The target is a YpoC-like domain-containing protein from the Bacillaceae, and the binder is a 64-residue minibinder. All structures and binding outcomes described here come from computation, not from experiment.

Target sequence: MELHVPFALDHPFFHELIKSPLVITADITLFSNEISHYSGRGGKRPWNEPRQSVQSLYSGWVGLEEEISEAFKKRDKSAIRASMRKGTGLFLHLLFWSNGQAVTLARFPDISGLTVKPANCGERIQFLVDRPELFHSFIQLRELMDEQYKHFLVNLTKKK

Starting binder: MIEELQEFFADYLKALKSYDNPPEGFEEFTEEQIRDLVEEYGEEEVREFIFDDAMDFVEYLRSQ

Predicted complex (target, then binder):
Amino acid sequence: MELHVPFALDHPFFHELIKSPLVITADITLFSNEISHYSGRGGKRPWNEPRQSVQSLYSGWVGLEEEISEAFKKRDKSAIRASMRKGTGLFLHLLFWSNGQAVTLARFPDISGLTVKPANCGERIQFLVDRPELFHSFIQLRELMDEQYKHFLVNLTKKK
Amino acid sequence: MIEELQEFFADYLKALKSYDNPPEGFEEFTEEQIRDLVEEYGEEEVREFIFDDAMDFVEYLRSQ
């Protein structure tokens, strides 16, 4: 059976996460809300309530960071690639939901339309997709996660 | 020793950037970053991670 993926989410690197979705919390599964949204089915839109949803995404990073770290310590290339895909997917949700938007990969890595983002974000996420197996990519992902969450928190203090 | 790790990684990045379509947004580790990684993982582990990255690049070049 062929995987049916909405155009907005049709990027080869992330197909495995859509096929085998990552549960972050009981209420958050990566791409699940976006799939419903872009398929016209409705449902919850966590990106419209970023104060809670972004915090939940970031809380999921702690366990995932450890999973990636352990994969590198074991030199397990397969586990490194799989866990880095999860981490990159998590970062994209953190990025887009911080901006009140559903994740879209249609213009990947062009995220110039997002205002709450790390410096050079587009180039940095493209590198994660190009070289997920590098230790440097893992360190970059850690920085992106921390930078994005800090930017989000700062943006909250500037709003009502 | 931390400086040696930083210099090795910087040389590796320069080699990467000399090729067609070099990675963008990919920055060399700073001395502070190397120090923090050594504190987290230990010097030997950090050296091996950086060496593994460099060897993956060499294997890529050989497959061209």
């Amino acid at each position: 059976m062929e995987l049916h993926v909405p155009f907005a989410l049709d990027h080869p690197f992330f197909h495995e996460l859509i096929k085998s979705p990552l549960v972050i919390t009981a209420d958050i599964t990566l791409f699940s809300n976006e799939i419903s949204h872009y398929s016209g089915r409705g449902g919850k839109r966590p990106w419209n309530e970023p104060r809670q949803s972004v915090q939940s995404l970031y809380s999921g990073w702690v366990g995932l960071e450890e999973e990636i770290s352990e994969a590198f310590k074991k030199r397990d290339k397969s586990a490194i690639r799989a866990s880095m895909r999860k981490g990159t997917g998590l970062f994209l949700h953190l990025l887009f939901w911080s901006n009140g938007q559903a994740v879209t990969l249609a213009r990947f890595p062009d995220i110039s339309g997002l205002t709450v983002k790390p410096a050079n974000c587009g180039e940095r996420i493209q590198f994660l997709v190009d070289r997920p197996e590098l230790f440097h990519s893992f360190i970059q992902l850690r920085e992106l996660m921390d930078e994005q969450y800090k930017h989000f928190l700062v943006n909250l203090t500037k709003k009502k | 020793m931390i400086e040696e790790l930083q210099e090795f990684f910087a040389d590796y990045l320069k080699a990467l950037k000399s090729y067609d379509n070099p990675p963008e947004g990919f920055e060399e580790f700073t001395e502070e970053q190397i120090r923090d990684l050594v504190e987290e993982y230990g010097e030997e582990e950090v050296r091996e991670f950086i060496f593994d990255d460099a060897m993956d690049f060499v294997e890529y070049l050989r497959s061209q």

The site is largely helical. It combines the target's hydrophobic F72, F127, L134, F135 and I139 with polar H136 and Q140 and charged residues such as K73, R75, R131, R142 and E143. The starting binder meets it mainly through a loop spanning positions 23 to 29 and its second and third helices. Each variant is built on, and compared with, the current lead, the best design up to that point.

## Variant 1

For E24K/L37F/E45N, the predicted binding outlook is positive. The binder's F37, in helix 2, keeps leucine's contacts with target F135 and I139 while offering them a larger, aromatic surface. In the loop, K24 packs against target N120 and E123, replacing a glutamate that only grazed the target near that acidic residue. N45 gives up a salt bridge to target R75. Better packing and charge matching may outweigh that loss, though no substitution is tested alone. This variant becomes the current lead.

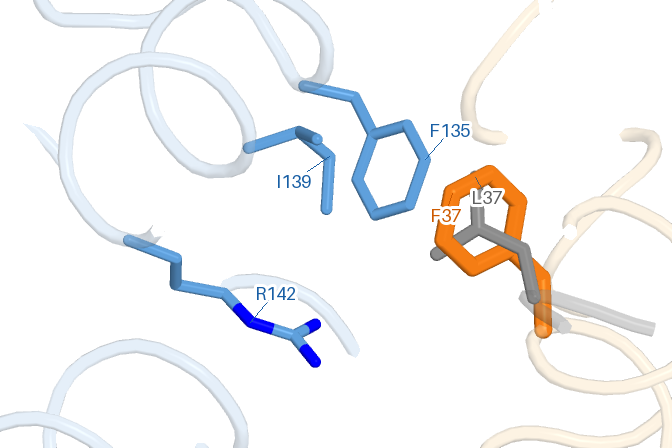
L37F beside target F135, I139 and R142, with the old side chain gray, the new one orange and target residues blue. Each close-up shows one of several predicted models, with close polar atoms joined by dashes; the text follows the consensus of the predictions, so the two can differ.

## Variant 2

Carrying F26A/F37W/N45Y, the binder is predicted to bind far worse than the current lead. No reliable pose emerges, so only the old contacts offer clues. Alanine removes the loop ring that lay against target F127, H136 and Q140, while tryptophan may be too bulky beside F135 and I139. Binder N45 had only brushed target K73.

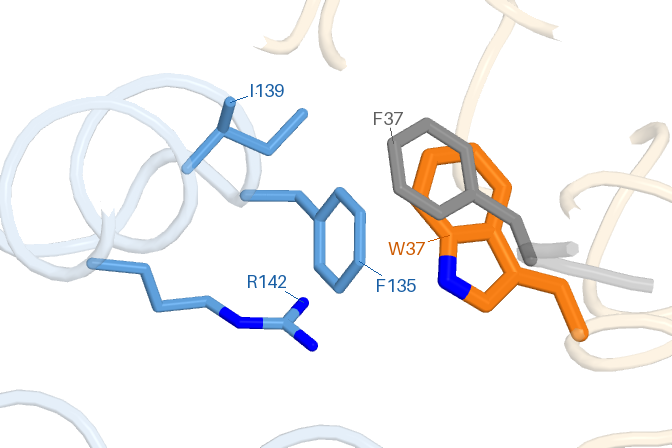
F37W with target F135, I139 and R142.

## Variant 3

With F9I/F49M/I50L in place, the binder appears in the model to underperform the current lead. In helix 1, I9 loses phenylalanine's packing against target F135 and H136. In helix 3, M49 still reaches target F72 and F135 but not K73, and position 50 stays marginal. Binder E40 and Y41 also lose their bonds to target R142. The two aromatic rings plausibly covered this surface better than their aliphatic replacements.

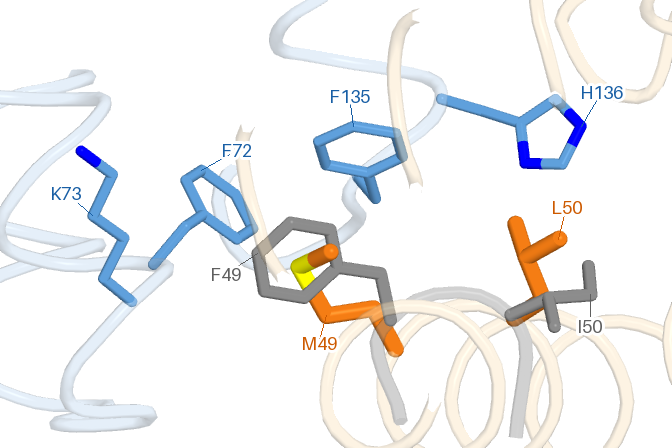
F49M and I50L with target F72, K73, F135 and H136.

## Variant 4

Comparing K24F/Y41K/F49Y with the current lead gives a far worse binding prediction, with no dependable pose. The substitutions remove the binder's positive charge beside target E123 and add a hydroxyl to the ring lying against F72, K73 and F135. They also replace Y41, which packed on target F135 and hydrogen-bonded to R142, with a lysine that could repel that arginine.

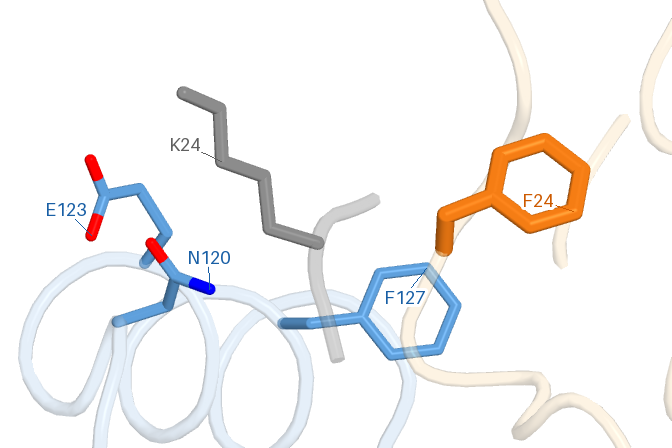
K24F, overlaid on the earlier design's pose, with target N120, E123 and F127.

## Variant 5

Y12L/F29A/Y60W is predicted to hurt binding severely, and the binder cannot be placed with confidence. In the current lead, Y12 rests on target H136, the loop's F29 on H136 and I139, and Y60 on R131. Cutting F29 down to a methyl group probably leaves a hydrophobic gap, but the other substitutions may share the blame.

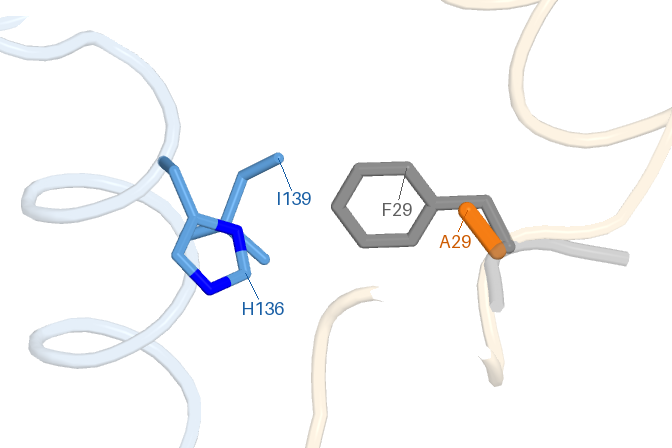
F29A with target H136 and I139.

## Variant 6

The predicted outlook for F9Y/E27R is strongly positive. Binder Y9 still packs against target H136, though no longer F135, and can now hydrogen-bond to the histidine. In the loop, E27 had no persistent contact, whereas R27 lies along target R124 and Q140 and forms a salt bridge with E143, despite sharing R124's charge. Binder Q33 also regains a hydrogen bond to E143. These polar pairings may together explain the gain, and the variant becomes the current lead.

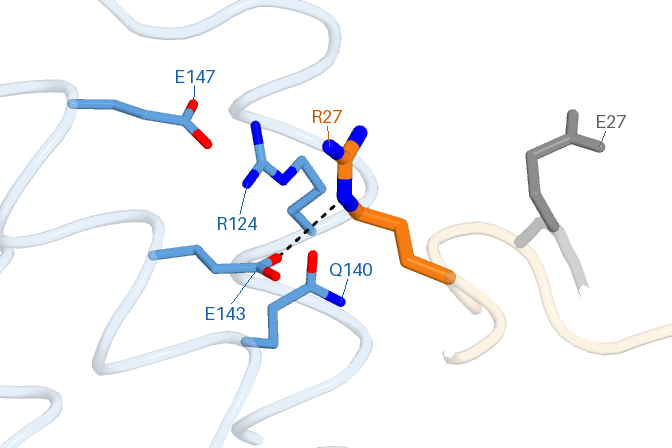
E27R, with the old binder overlaid on the new pose, beside target R124, Q140, E143 and E147.

## Variant 7

Carrying A15E/F49W/F57L, the binder is expected to bind better than the current lead. W49 preserves the packing against target F72, K73 and F135 and adds a hydrogen bond to the F72 backbone; tryptophan, unlike phenylalanine, has a ring NH to donate. Further along helix 3, L57 meets target L134, where F57 had no lasting contact. Position 15 makes no stable contact in either form. The gain probably comes from helix 3, and all three substitutions pass into the current lead.

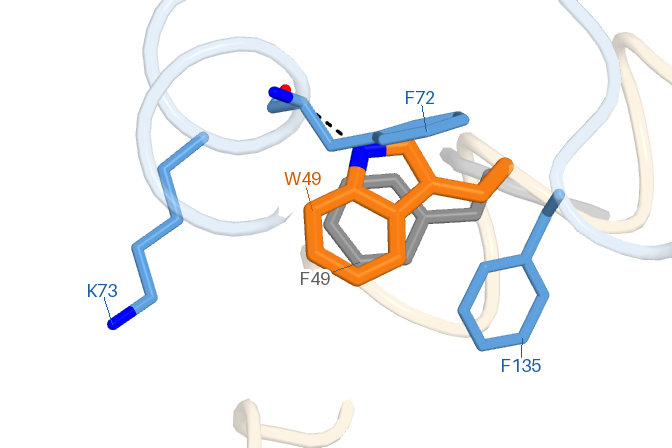
F49W with target F72, K73 and F135.

## Variant 8

With P23E/F26Y/F29H in place, modelled binding falls far below that of the current lead, and the pose shifts. Binder positions 23 and 26 both lose target F127, and 26 also loses H136. H29 leaves F135, H136 and I139 to hydrogen-bond with target E143. Making the loop more polar seems to dislodge it from its hydrophobic footing.

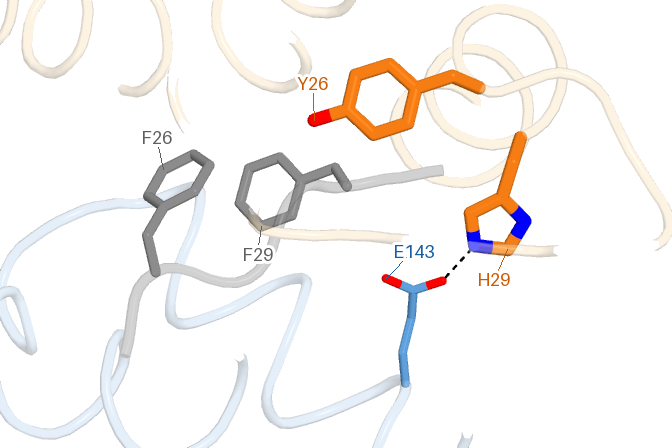
F29H and F26Y, with the old binder overlaid on the new pose, near target E143.

## Variant 9

Set against the current lead, R27L/Y41E/W49F has far worse predicted binding. Binder L27 keeps target Q140 and gains a backbone hydrogen bond to H136, but loses the E143 salt bridge. E41 abandons target F135 and R142 for polar contacts with S69 and K73, while F49 loses the bond to the F72 backbone. The new polar contacts apparently cannot repay these combined losses.

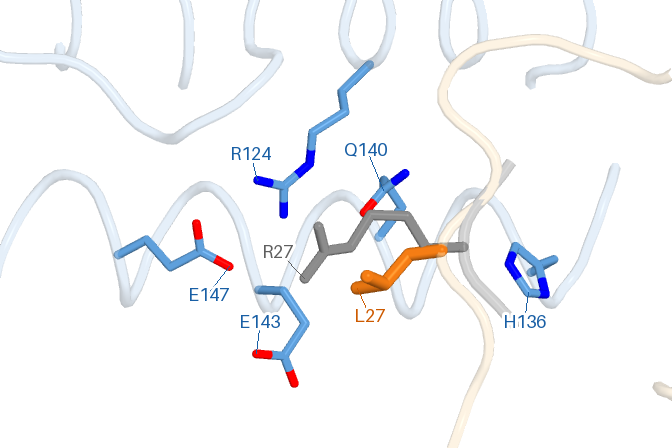
R27L with target R124, H136, Q140, E143 and E147.

## Variant 10

F29S/Y60M is computed to weaken binding greatly. The small, polar S29 loses target F135, H136 and I139 and merely grazes E143. M60 loses tyrosine's hydrogen bond to target R131 and most of its packing there. The binder's G25 backbone also lets go of target Q140. Together with F29A and F29H, this suggests that position 29 needs hydrophobic bulk.

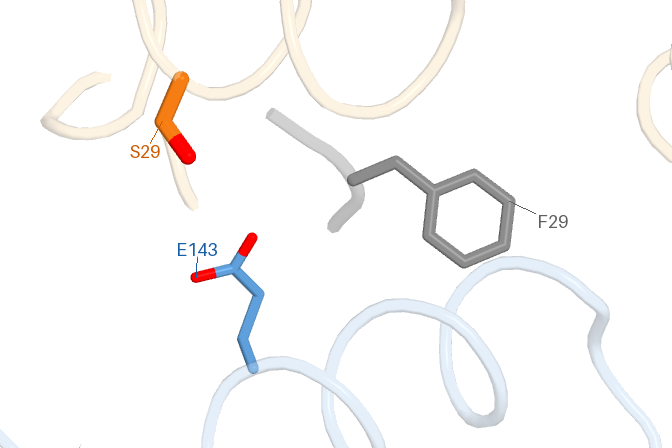
F29S, with the old binder overlaid on the new pose, near target E143.

## Variant 11

For F29W/E48D, the predicted binding outlook is neutral. Binder W29 covers target F135, H136 and I139 as phenylalanine did, and the shorter D48 retains the salt bridge to R75. Elsewhere, binder Y9 loses target H136 while the R27 backbone gains a hydrogen bond to it. Both substitutions conserve the local chemistry, which may explain the tie. The current lead is kept.

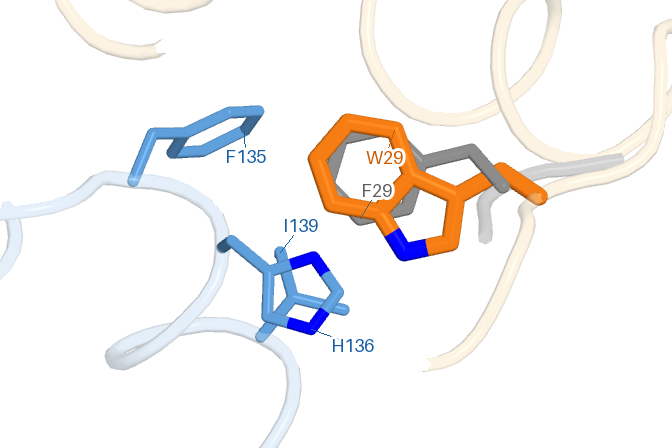
F29W with target F135, H136 and I139.

## Variant 12

Carrying Y41F/D53P, the binder is predicted to bind much worse than the current lead. F41 still packs on target F135 but has no hydroxyl for R142. Binder D53 had packed against target L134, F135 and H136, hydrogen-bonding to the backbone of the latter two and to the histidine itself. Proline keeps none of this and may also distort helix 3, making it the likelier cause.

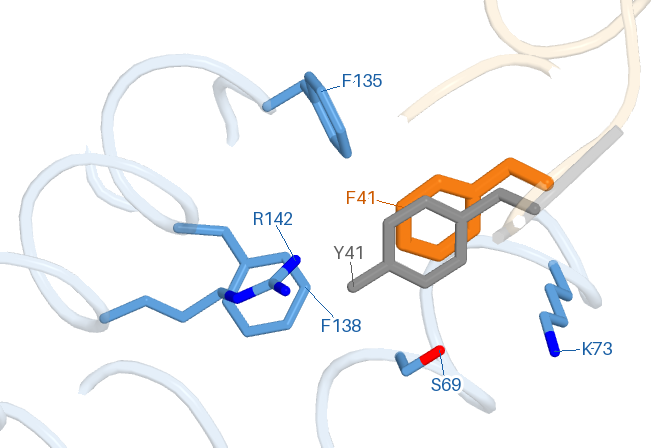
Y41F with target S69, K73, F135, F138 and R142.

## Variant 13

With F29L/Y60I in place, the binder is expected to underperform the current lead. L29 reaches the same target residues, F135, H136 and I139, with a smaller side chain. I60 packs against target R131 but cannot hydrogen-bond to it, and binder Y41 slips off F135. The penalty is milder than for F29S/Y60M, consistent with leucine preserving some hydrophobic cover.

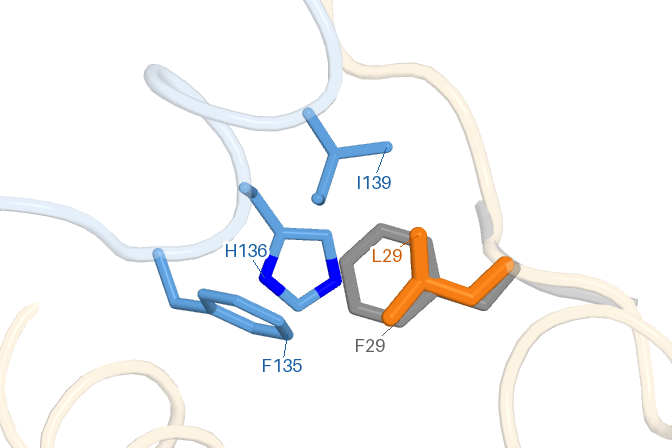
F29L with target F135, H136 and I139.

## Variant 14

P23Q/R27V/Y60E and the current lead are about equal in predicted binding, so the lead stays. Binder Q23 only skims target F127 and R131. V27 keeps Q140, shedding both the E143 salt bridge and the like-charge proximity to R124. E60 replaces tyrosine's contacts with a salt bridge to target R131. Gains and losses may cancel, but the arginine at binder position 27 does not appear indispensable.

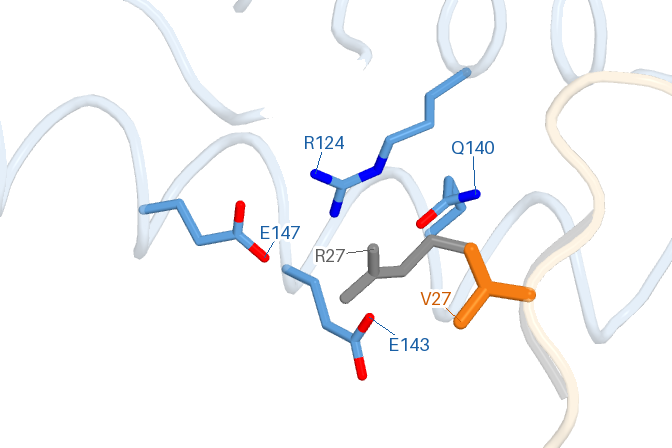
R27V with target R124, Q140, E143 and E147.

## Variant 15

G25P/Y41K/Y60I is predicted to damage binding heavily. Binder P25 loses glycine's backbone hydrogen bond to target Q140, and the neighbouring P23 and F26 come off F127, suggesting that the rigid proline reshapes the loop. K41 hydrogen-bonds to target S69 but leaves F135 and brings positive charge near R142. I60 scarcely reaches R131. Any of the three could contribute.

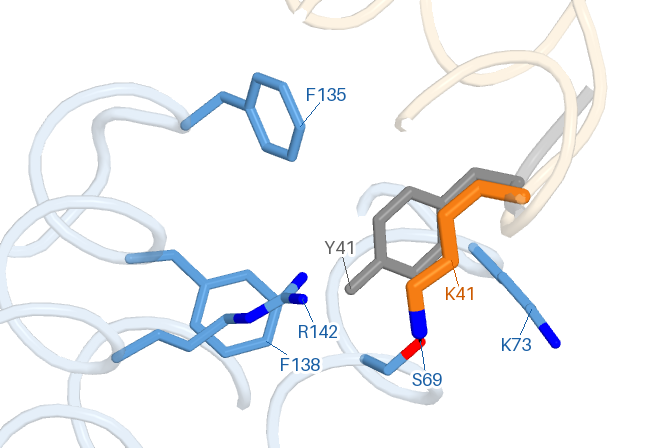
Y41K with target S69, K73, F135, F138 and R142.

## Variant 16

The predicted outlook for Y41W/N45D/E48A is neutral, and the current lead is retained. Binder W41 spreads across target F135, F138, I139 and R142 and hydrogen-bonds to S69 instead of R142. D45 remains peripheral, while A48 loses the salt bridge to target R75. Either the broader packing offsets that loss or the salt bridge contributes little.

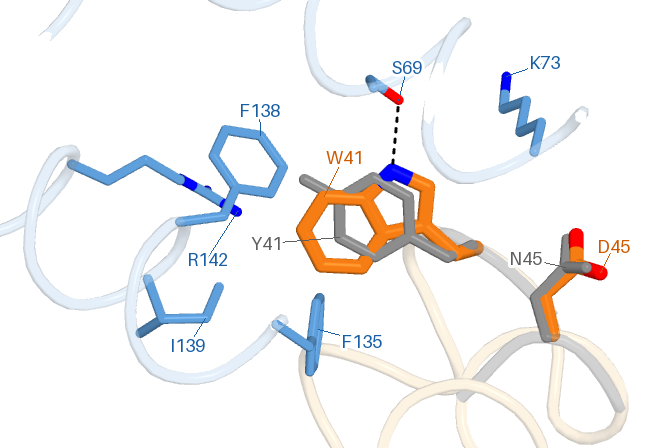
Y41W and N45D with target S69, K73, F135, F138, I139 and R142.

## Variant 17

Carrying K24H/E48Y, the binder is modelled to bind about as well as the current lead, which is kept. H24 makes only glancing contact with target E123 and F127. Y48 packs on target R75 without a salt bridge, and binder D52 switches its own from R75 to K77. These charge interactions therefore seem adaptable.

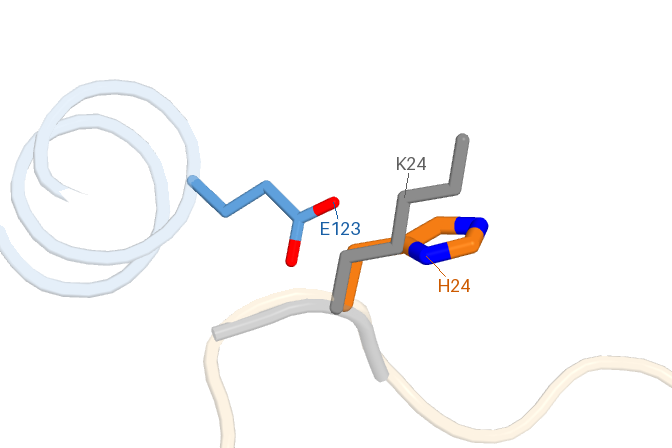
K24H with target E123.

## Variant 18

With F26Y/Q33Y/I50A in place, predicted binding drops far below that of the current lead. Binder Y26 still packs on target F127 and H136, Y33 trades a hydrogen bond to E143 for packing, and position 50 remains marginal. Binder F29 and Y41 both lose target F135, and Y9 loses its hydrogen bond to H136. The substituted residues' own contacts do not explain so large a fall, though these indirect losses may.

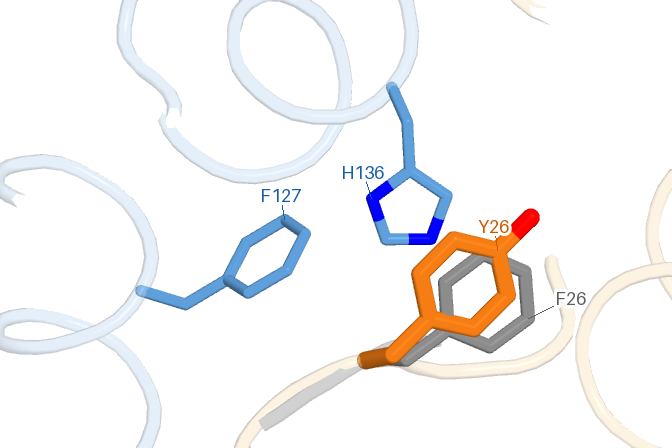
F26Y with target F127 and H136.

## The resulting design

The best design overall is variant 7, which carries F9Y/A15E/E24K/E27R/L37F/E45N/F49W/F57L. It has a confidently modelled interface and is predicted to bind far better than the starting binder.

Final sequence: MIEELQEFYADYLKELKSYDNPPKGFREFTEEQIRDFVEEYGEENVREWIFDDAMDLVEYLRSQ

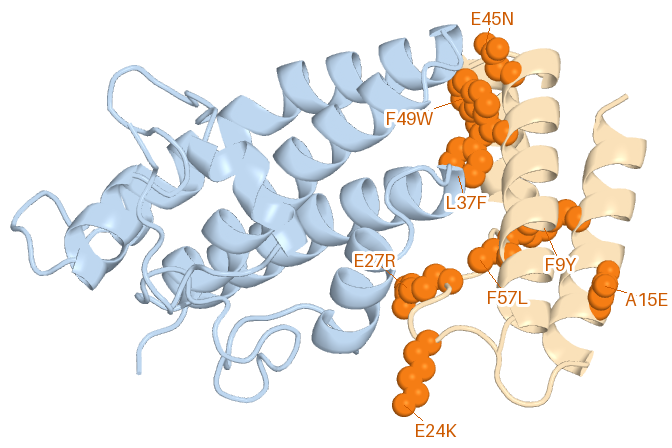
The final complex, with the target pale blue, the binder pale orange and side chains that differ from the start shown as orange spheres.

## What the target favors

The predictions favor aromatic cover around target F135, H136 and I139, supplied by binder positions 29, 37, 41 and 49. Phenylalanine or tryptophan suits 29, phenylalanine 37, and tyrosine or tryptophan 41. Tryptophan at 49 adds a hydrogen bond to the target's F72 backbone. The favored design also keeps F26 against target F127, G25 bonded to Q140, L57 against L134, and D53 and Y9 bonded to H136.

At the rim, the predictions allow more freedom. Binder positions 23, 24, 27, 45 and 48 all accept alternatives, and position 60 does best with a polar partner for target R131, either tyrosine or glutamate.

They disfavor small or polar residues at 29, charged residues at 41, proline at 25 or 53, and alanine or tyrosine at 26. Because every variant combines substitutions, these preferences are inferred from patterns rather than established one residue at a time.